The target is a phage protein from Streptococcus.

Target sequence: MNKERAINLLDQLSSIIAGKEEEIGKEKTGKLQSALLVAKEDVASKEGVALESSLSRFVQIISKASLPGANLRFTDQERPVWEEFKALTEKAREDGQRGLHLTI

Starting nanobody, numbered sequentially along the chain: QVQLVESGGGMVQPGGSLRLSCAASGFTISDYMMSWVRRAPGKGPEWVSTILSITSGAYYADSVKGRFTISRDNAKNTLYLQMNSLKPEDTALYYCARLGYRGPGGRDFDHWGQGTQVTVSS

All structures and outcomes here are computed predictions, not measurements.

## Step 1

Q: Is the nanobody a worse predicted binder after L99Y than at the start?

A: No, it is predicted to bind better and becomes the running best. In CDR3, leucine rests against target Q12, while tyrosine lightly reaches target Q12, Q77 and V81. The longer ring may span this partly polar patch better.

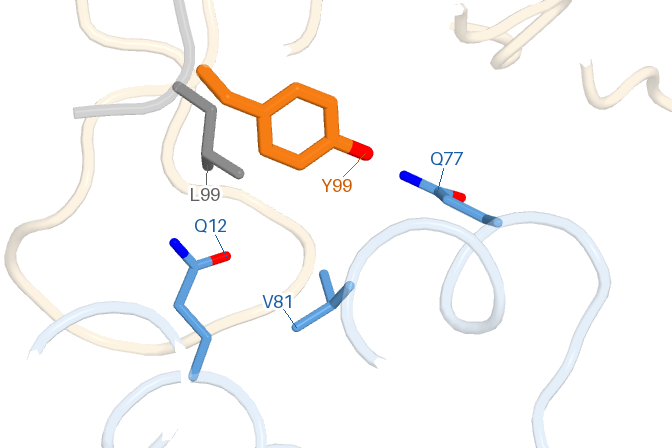
L99Y beside target Q12, Q77 and V81, with the old side chain gray, the new one orange and target residues blue. These views use one predicted model apiece and draw its polar contacts as dashes; the discussion ignores those that don't recur across predictions.

## Step 2

Q: Is the T55L and P104H variant expected to keep, gain or lose binding?

A: It is likely to lose heavily, so both swaps are dropped. T55 in CDR2 only grazes target A87, and P104 in CDR3 has no lasting contact. The variant cannot be placed reliably, and these sparse contacts do not explain why.

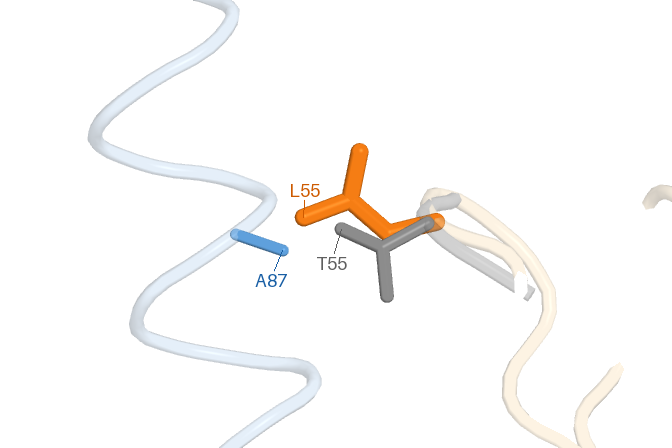
T55L beside target A87.

## Step 3

Q: Do G106L and F109Y together rate as positive, negative or null for predicted affinity?

A: Null, most likely, and neither is kept. G106 brushes target Q12, whereas leucine finds no stable partner, nor does either ring at binder position 109. These CDR3 swaps seem to alter little at the interface.

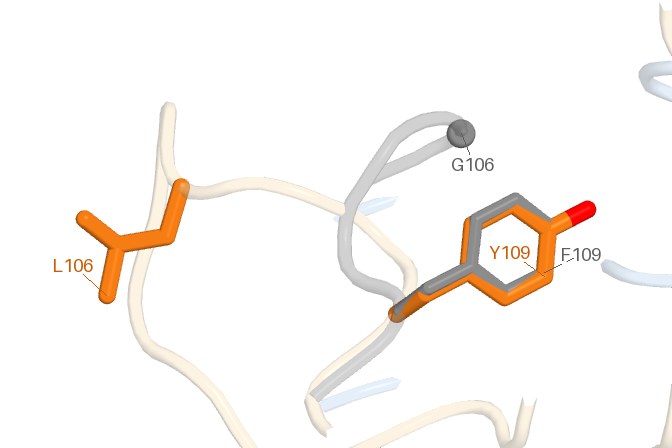
G106L and F109Y, with the old binder overlaid on the new pose and no target residue close enough to draw.

## Step 4

Q: Does D108A make a worse predicted binder than the running best?

A: No, it is predicted to bind better, and the swap stays. The CDR3 aspartate has no consistent contact, while alanine just reaches target Q12. Removing a charge near the interface may matter more than this faint touch.

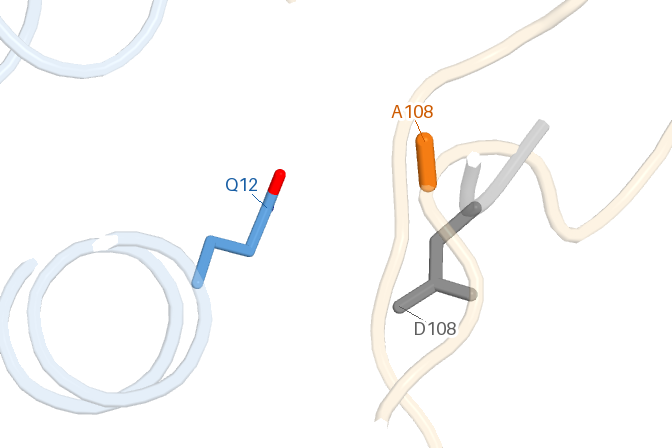
D108A beside target Q12.

## Step 5

Q: Should we expect D31Q with L52W to keep, gain or lose binding?

A: A large loss is likely, so the running best stands. D31 in CDR1 skims target R5, and L52 in CDR2 nestles against target P80, E83 and E84. The variant has no dependable pose. Tryptophan may be too bulky against this helix, though neither swap is tested alone.

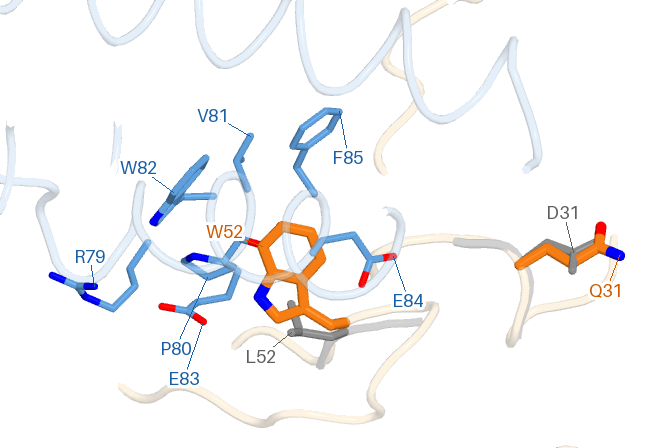
L52W and D31Q overlaid on the earlier pose, with target residues R79 through F85.

## Step 6

Q: Is Y101N positive, negative or null for predicted affinity?

A: Null, most likely, and tyrosine stays. Its ring in CDR3 lies against target N8, which asparagine only grazes, suggesting that this packing is dispensable.

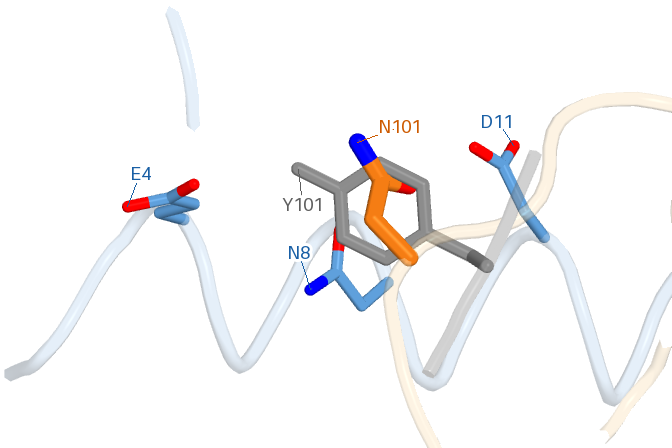
Y101N with target E4, N8 and D11.

## Step 7

Q: After L52N and S53T, is predicted binding worse than for the running best?

A: Yes, far worse, and both are discarded. L52 covers target P80, E83 and E84, while S53 hydrogen-bonds to that glutamate through backbone and side chain. No convincing pose remains. Asparagine may sacrifice nonpolar packing, or threonine's extra methyl may crowd the bonds.

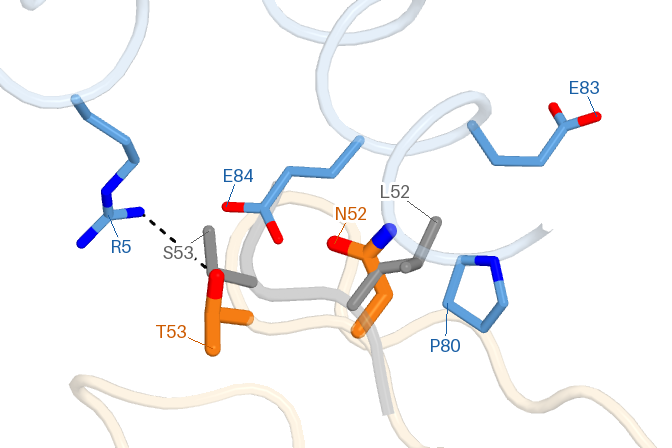
L52N and S53T with target R5, P80, E83 and E84.

## Step 8

Q: Is the G100N variant expected to keep, gain or lose binding?

A: It is likely to lose binding, so glycine remains. G100 in CDR3 lightly meets target N8 and Q12. Asparagine hydrogen-bonds to Q12, and the pose shifts, bringing binder I54 against target K91 and binder Y99 closer to target Q77 and V81. The added contacts do not explain the loss, though the shift may carry a cost.

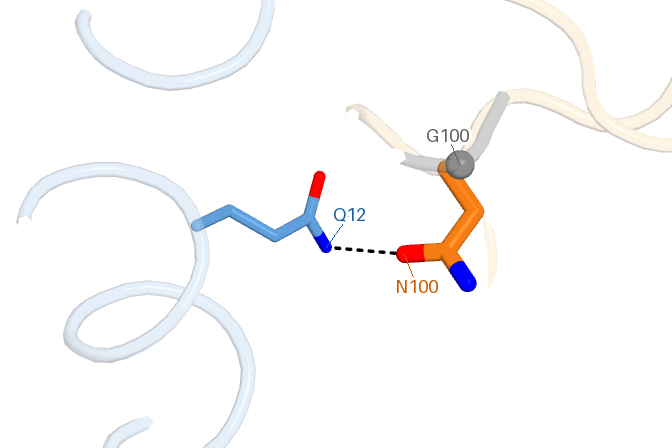
G100N beside target Q12, with the old binder overlaid on the new pose.

## Step 9

Q: How do I54L and G100V rate for predicted affinity: positive, negative or null?

A: Null, most likely, and neither is adopted. In CDR2, leucine preserves isoleucine's backbone bond to target E84 and its packing against E84, A87 and L88, as suits a similar nonpolar residue. Valine presses on target Q12 more than glycine does, and binder S53 and Y99 gain hydrogen bonds, without evident benefit.

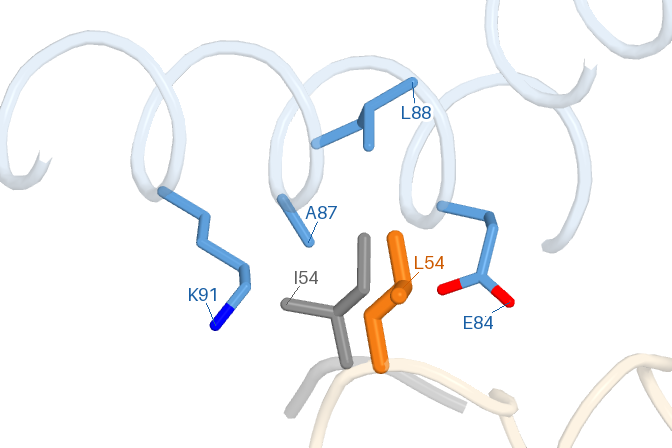
I54L with target E84, A87, L88 and K91.

## Step 10

Q: Do I29F and G106L make a worse predicted binder than the running best?

A: No, a better one, and both carry forward. Neither residue at binder position 29 holds a target contact, while L106, unlike glycine, brushes target Q77. Elsewhere, binder D31 gains a salt bridge to target R5, and binder I54 and Y99 settle against target K91 and V81, respectively. Since G106L belongs to a neutral pair in step 3, F29 may help by adjusting CDR1, but it is never tested alone.

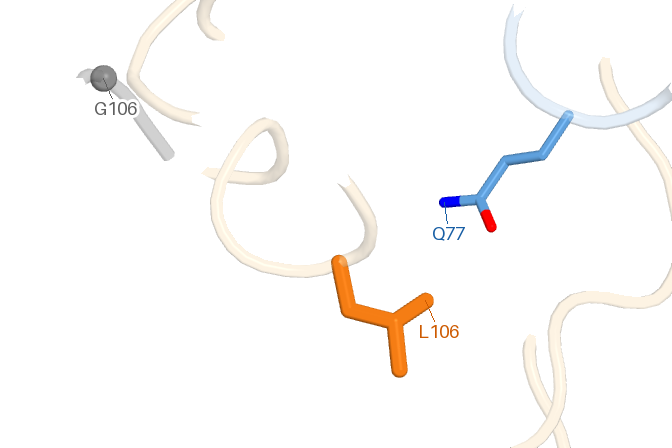
G106L beside target Q77, with the old binder overlaid on the new pose.

## Step 11

Q: Should we expect L106I to keep, gain or lose binding?

A: It is likely to keep it, and leucine stays. Both isomers merely skim target Q77, so their branching probably matters little.

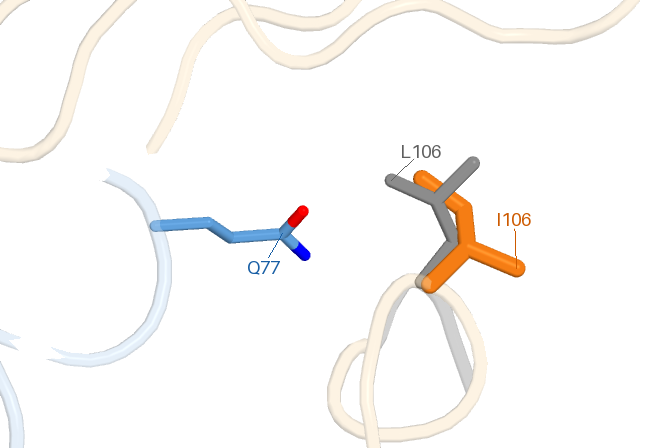
L106I beside target Q77.

## Step 12

Q: Are S53K and P104T together positive, negative or null for predicted affinity?

A: Strongly negative, most likely, so both are dropped. S53 hydrogen-bonds to target R5 and E84, and P104 grazes target Q12 and S15. The variant finds no reliable placement. Lysine may be too long for serine's niche, though losing proline could also loosen CDR3.

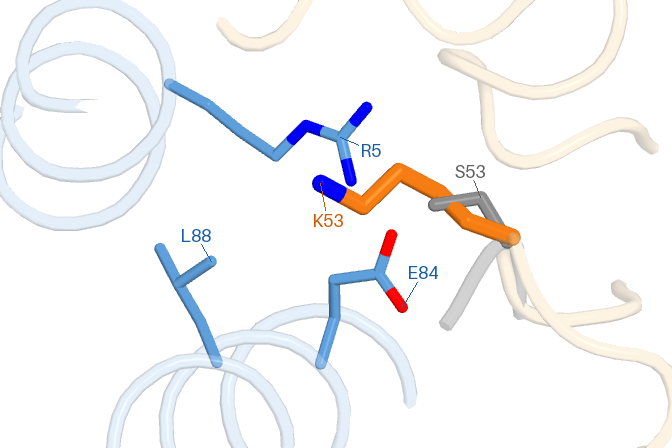
S53K overlaid on the earlier pose, with target R5, E84 and L88.

## Step 13

Q: With S53T and Y99E, is the nanobody predicted to bind worse than the running best?

A: Yes, far worse, and neither is kept. S53 bonds to target R5 and E84, and Y99 leans on target Q12 and V81, whereas the variant's pose is uncertain. Threonine may again crowd its site, or glutamate's charge may sit poorly beside nonpolar V81.

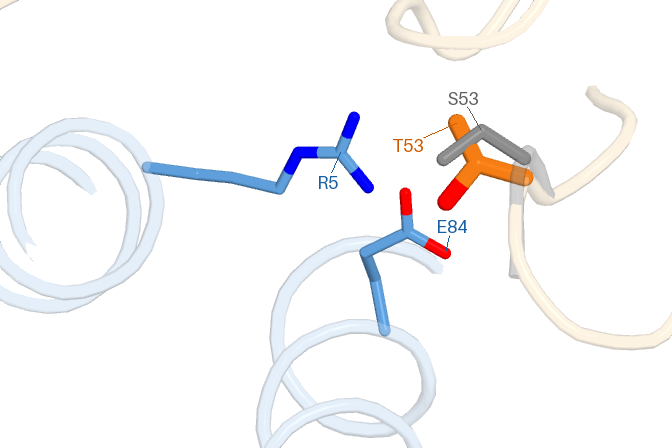
S53T overlaid on the earlier pose, with target R5 and E84.

## Step 14

Q: Is the S53E variant expected to keep, gain or lose binding?

A: It is likely to lose heavily, so serine stays. This swap alone replaces the hydrogen-bond partner of target R5 and E84 and leaves no trustworthy pose. Glutamate may repel E84, but the losses in pairs containing threonine or lysine suggest that size matters too.

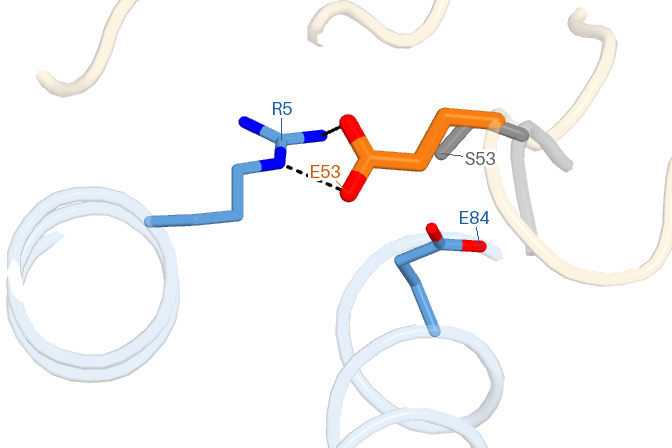
S53E with target R5 and E84.

## Step 15

Q: Does M33V with P104L rate as positive, negative or null for predicted affinity?

A: Strongly negative, most likely, and the running best stands. M33 in CDR1 stretches across target P80, V81 and E84, while the shorter valine reaches only E84. L104 meets target S15 more firmly than proline does, but binder I54 and Y59 lose target K91 and E83, respectively. Losing methionine's reach is a plausible cause, although P104L may contribute.

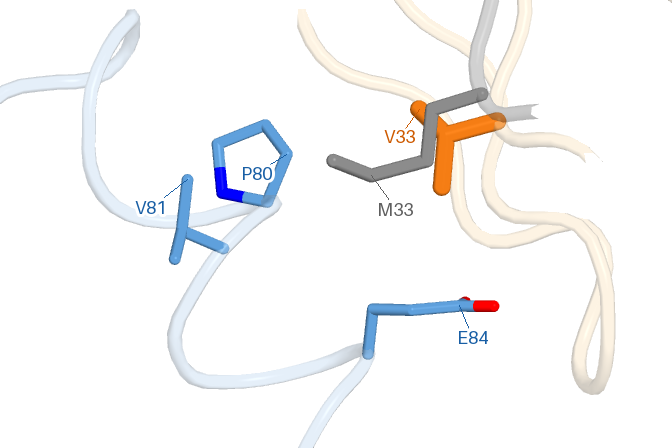
M33V with target P80, V81 and E84.

## Step 16

Q: Is predicted binding worse after Y101G than for the running best?

A: No, it is about the same, and tyrosine is retained. Its packing against target N8, L9 and Q12 gives way to backbone hydrogen bonds to N8 and Q12. Binder Y99, G100 and R102 also gain bonds, while G103 loses one. These new bonds may offset the missing ring.

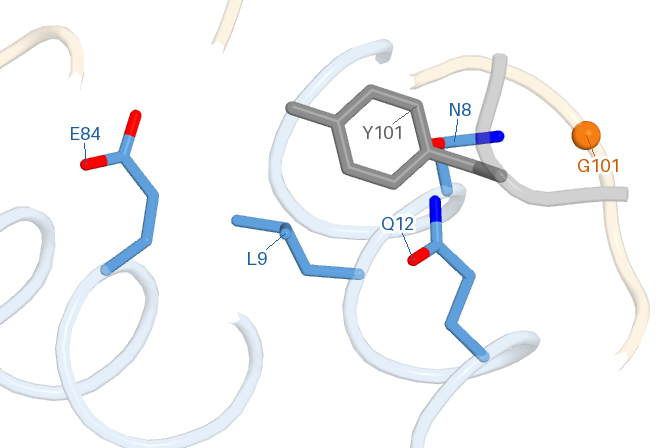
Y101G with target N8, L9, Q12 and E84.

## Step 17

Q: Should we expect Y59F with F109Y to keep, gain or lose binding?

A: A gain is likely, and both join the running best. Either ring at CDR2 position 59 lies against target R79, P80 and E83, and either at binder position 109 brushes target Q77. One site loses a hydroxyl and the other gains one, but the unchanged contacts do not reveal which helps.

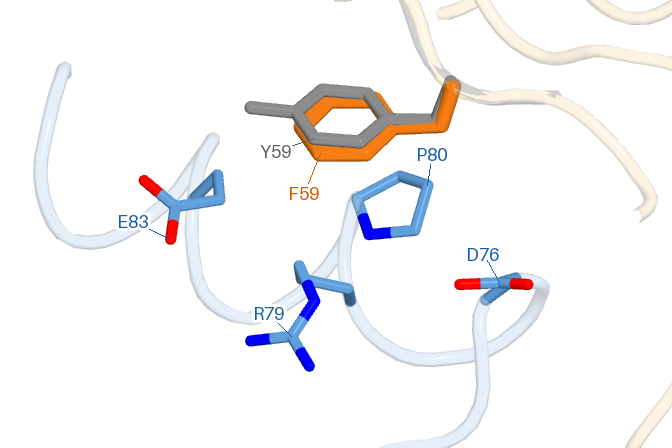
Y59F with target D76, R79, P80 and E83.

## Step 18

Q: Are F59W and G103A together positive, negative or null for predicted affinity?

A: Negative, most likely, and both are discarded. Tryptophan keeps phenylalanine's contacts with target R79, P80 and E83. In CDR3, glycine's backbone bond to target Q12 fades to a light touch with alanine, and target R5 trades packing with binder D31 for I54. Either the lost bond or the larger ring could be responsible.

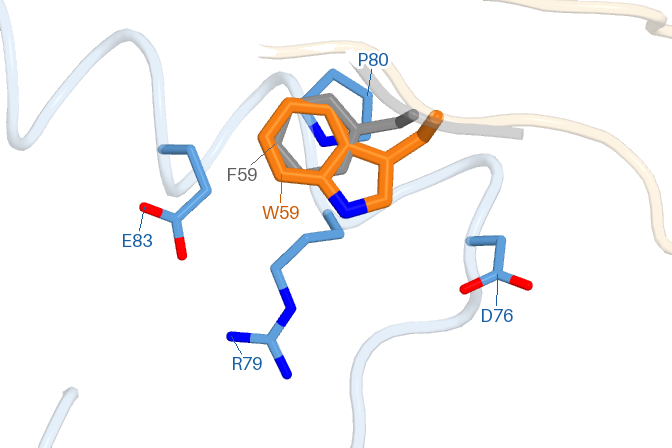
F59W with target D76, R79, P80 and E83.

## What the predictions favor

The overall best, from step 17, carries I29F, Y59F, L99Y, G106L, D108A and F109Y, and is predicted to bind far better than the start.

Final sequence: QVQLVESGGGMVQPGGSLRLSCAASGFTFSDYMMSWVRRAPGKGPEWVSTILSITSGAFYADSVKGRFTISRDNAKNTLYLQMNSLKPEDTALYYCARYGYRGPGLRAYDHWGQGTQVTVSS

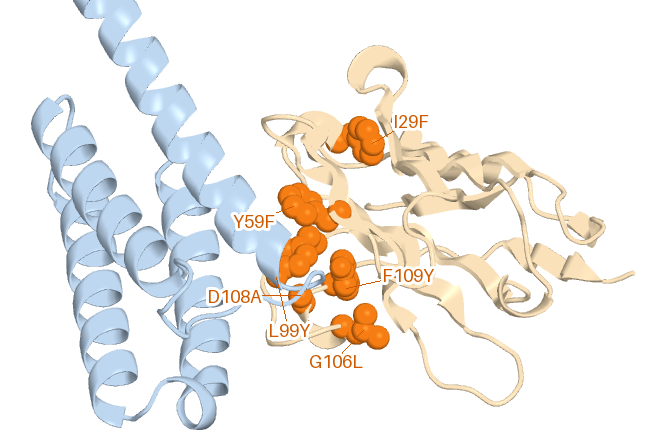
The final complex, with the target pale blue, the binder pale orange and side chains that differ from the start as orange spheres.

The predictions favor nonpolar packing along the target helix from R79 to K91: long methionine at binder position 33, leucine at 52, isoleucine or leucine at 54, and phenylalanine at 59. Within this patch, a small serine at 53 hydrogen-bonds to target E84. Binder D31 and K65 add salt bridges to target R5 and D76, respectively.

In CDR3, they favor tyrosine at 99 against target Q12 and V81, alanine over aspartate at 108, and possibly glycine at 103. Positions 101 and 106 tolerate some variation.

They argue against S53E and G100N directly. With less certainty, because the swaps come in pairs, they also disfavor other larger residues at binder position 53, a shorter one at 33, bulky or polar ones at 52, an acid at 99, and replacing P104.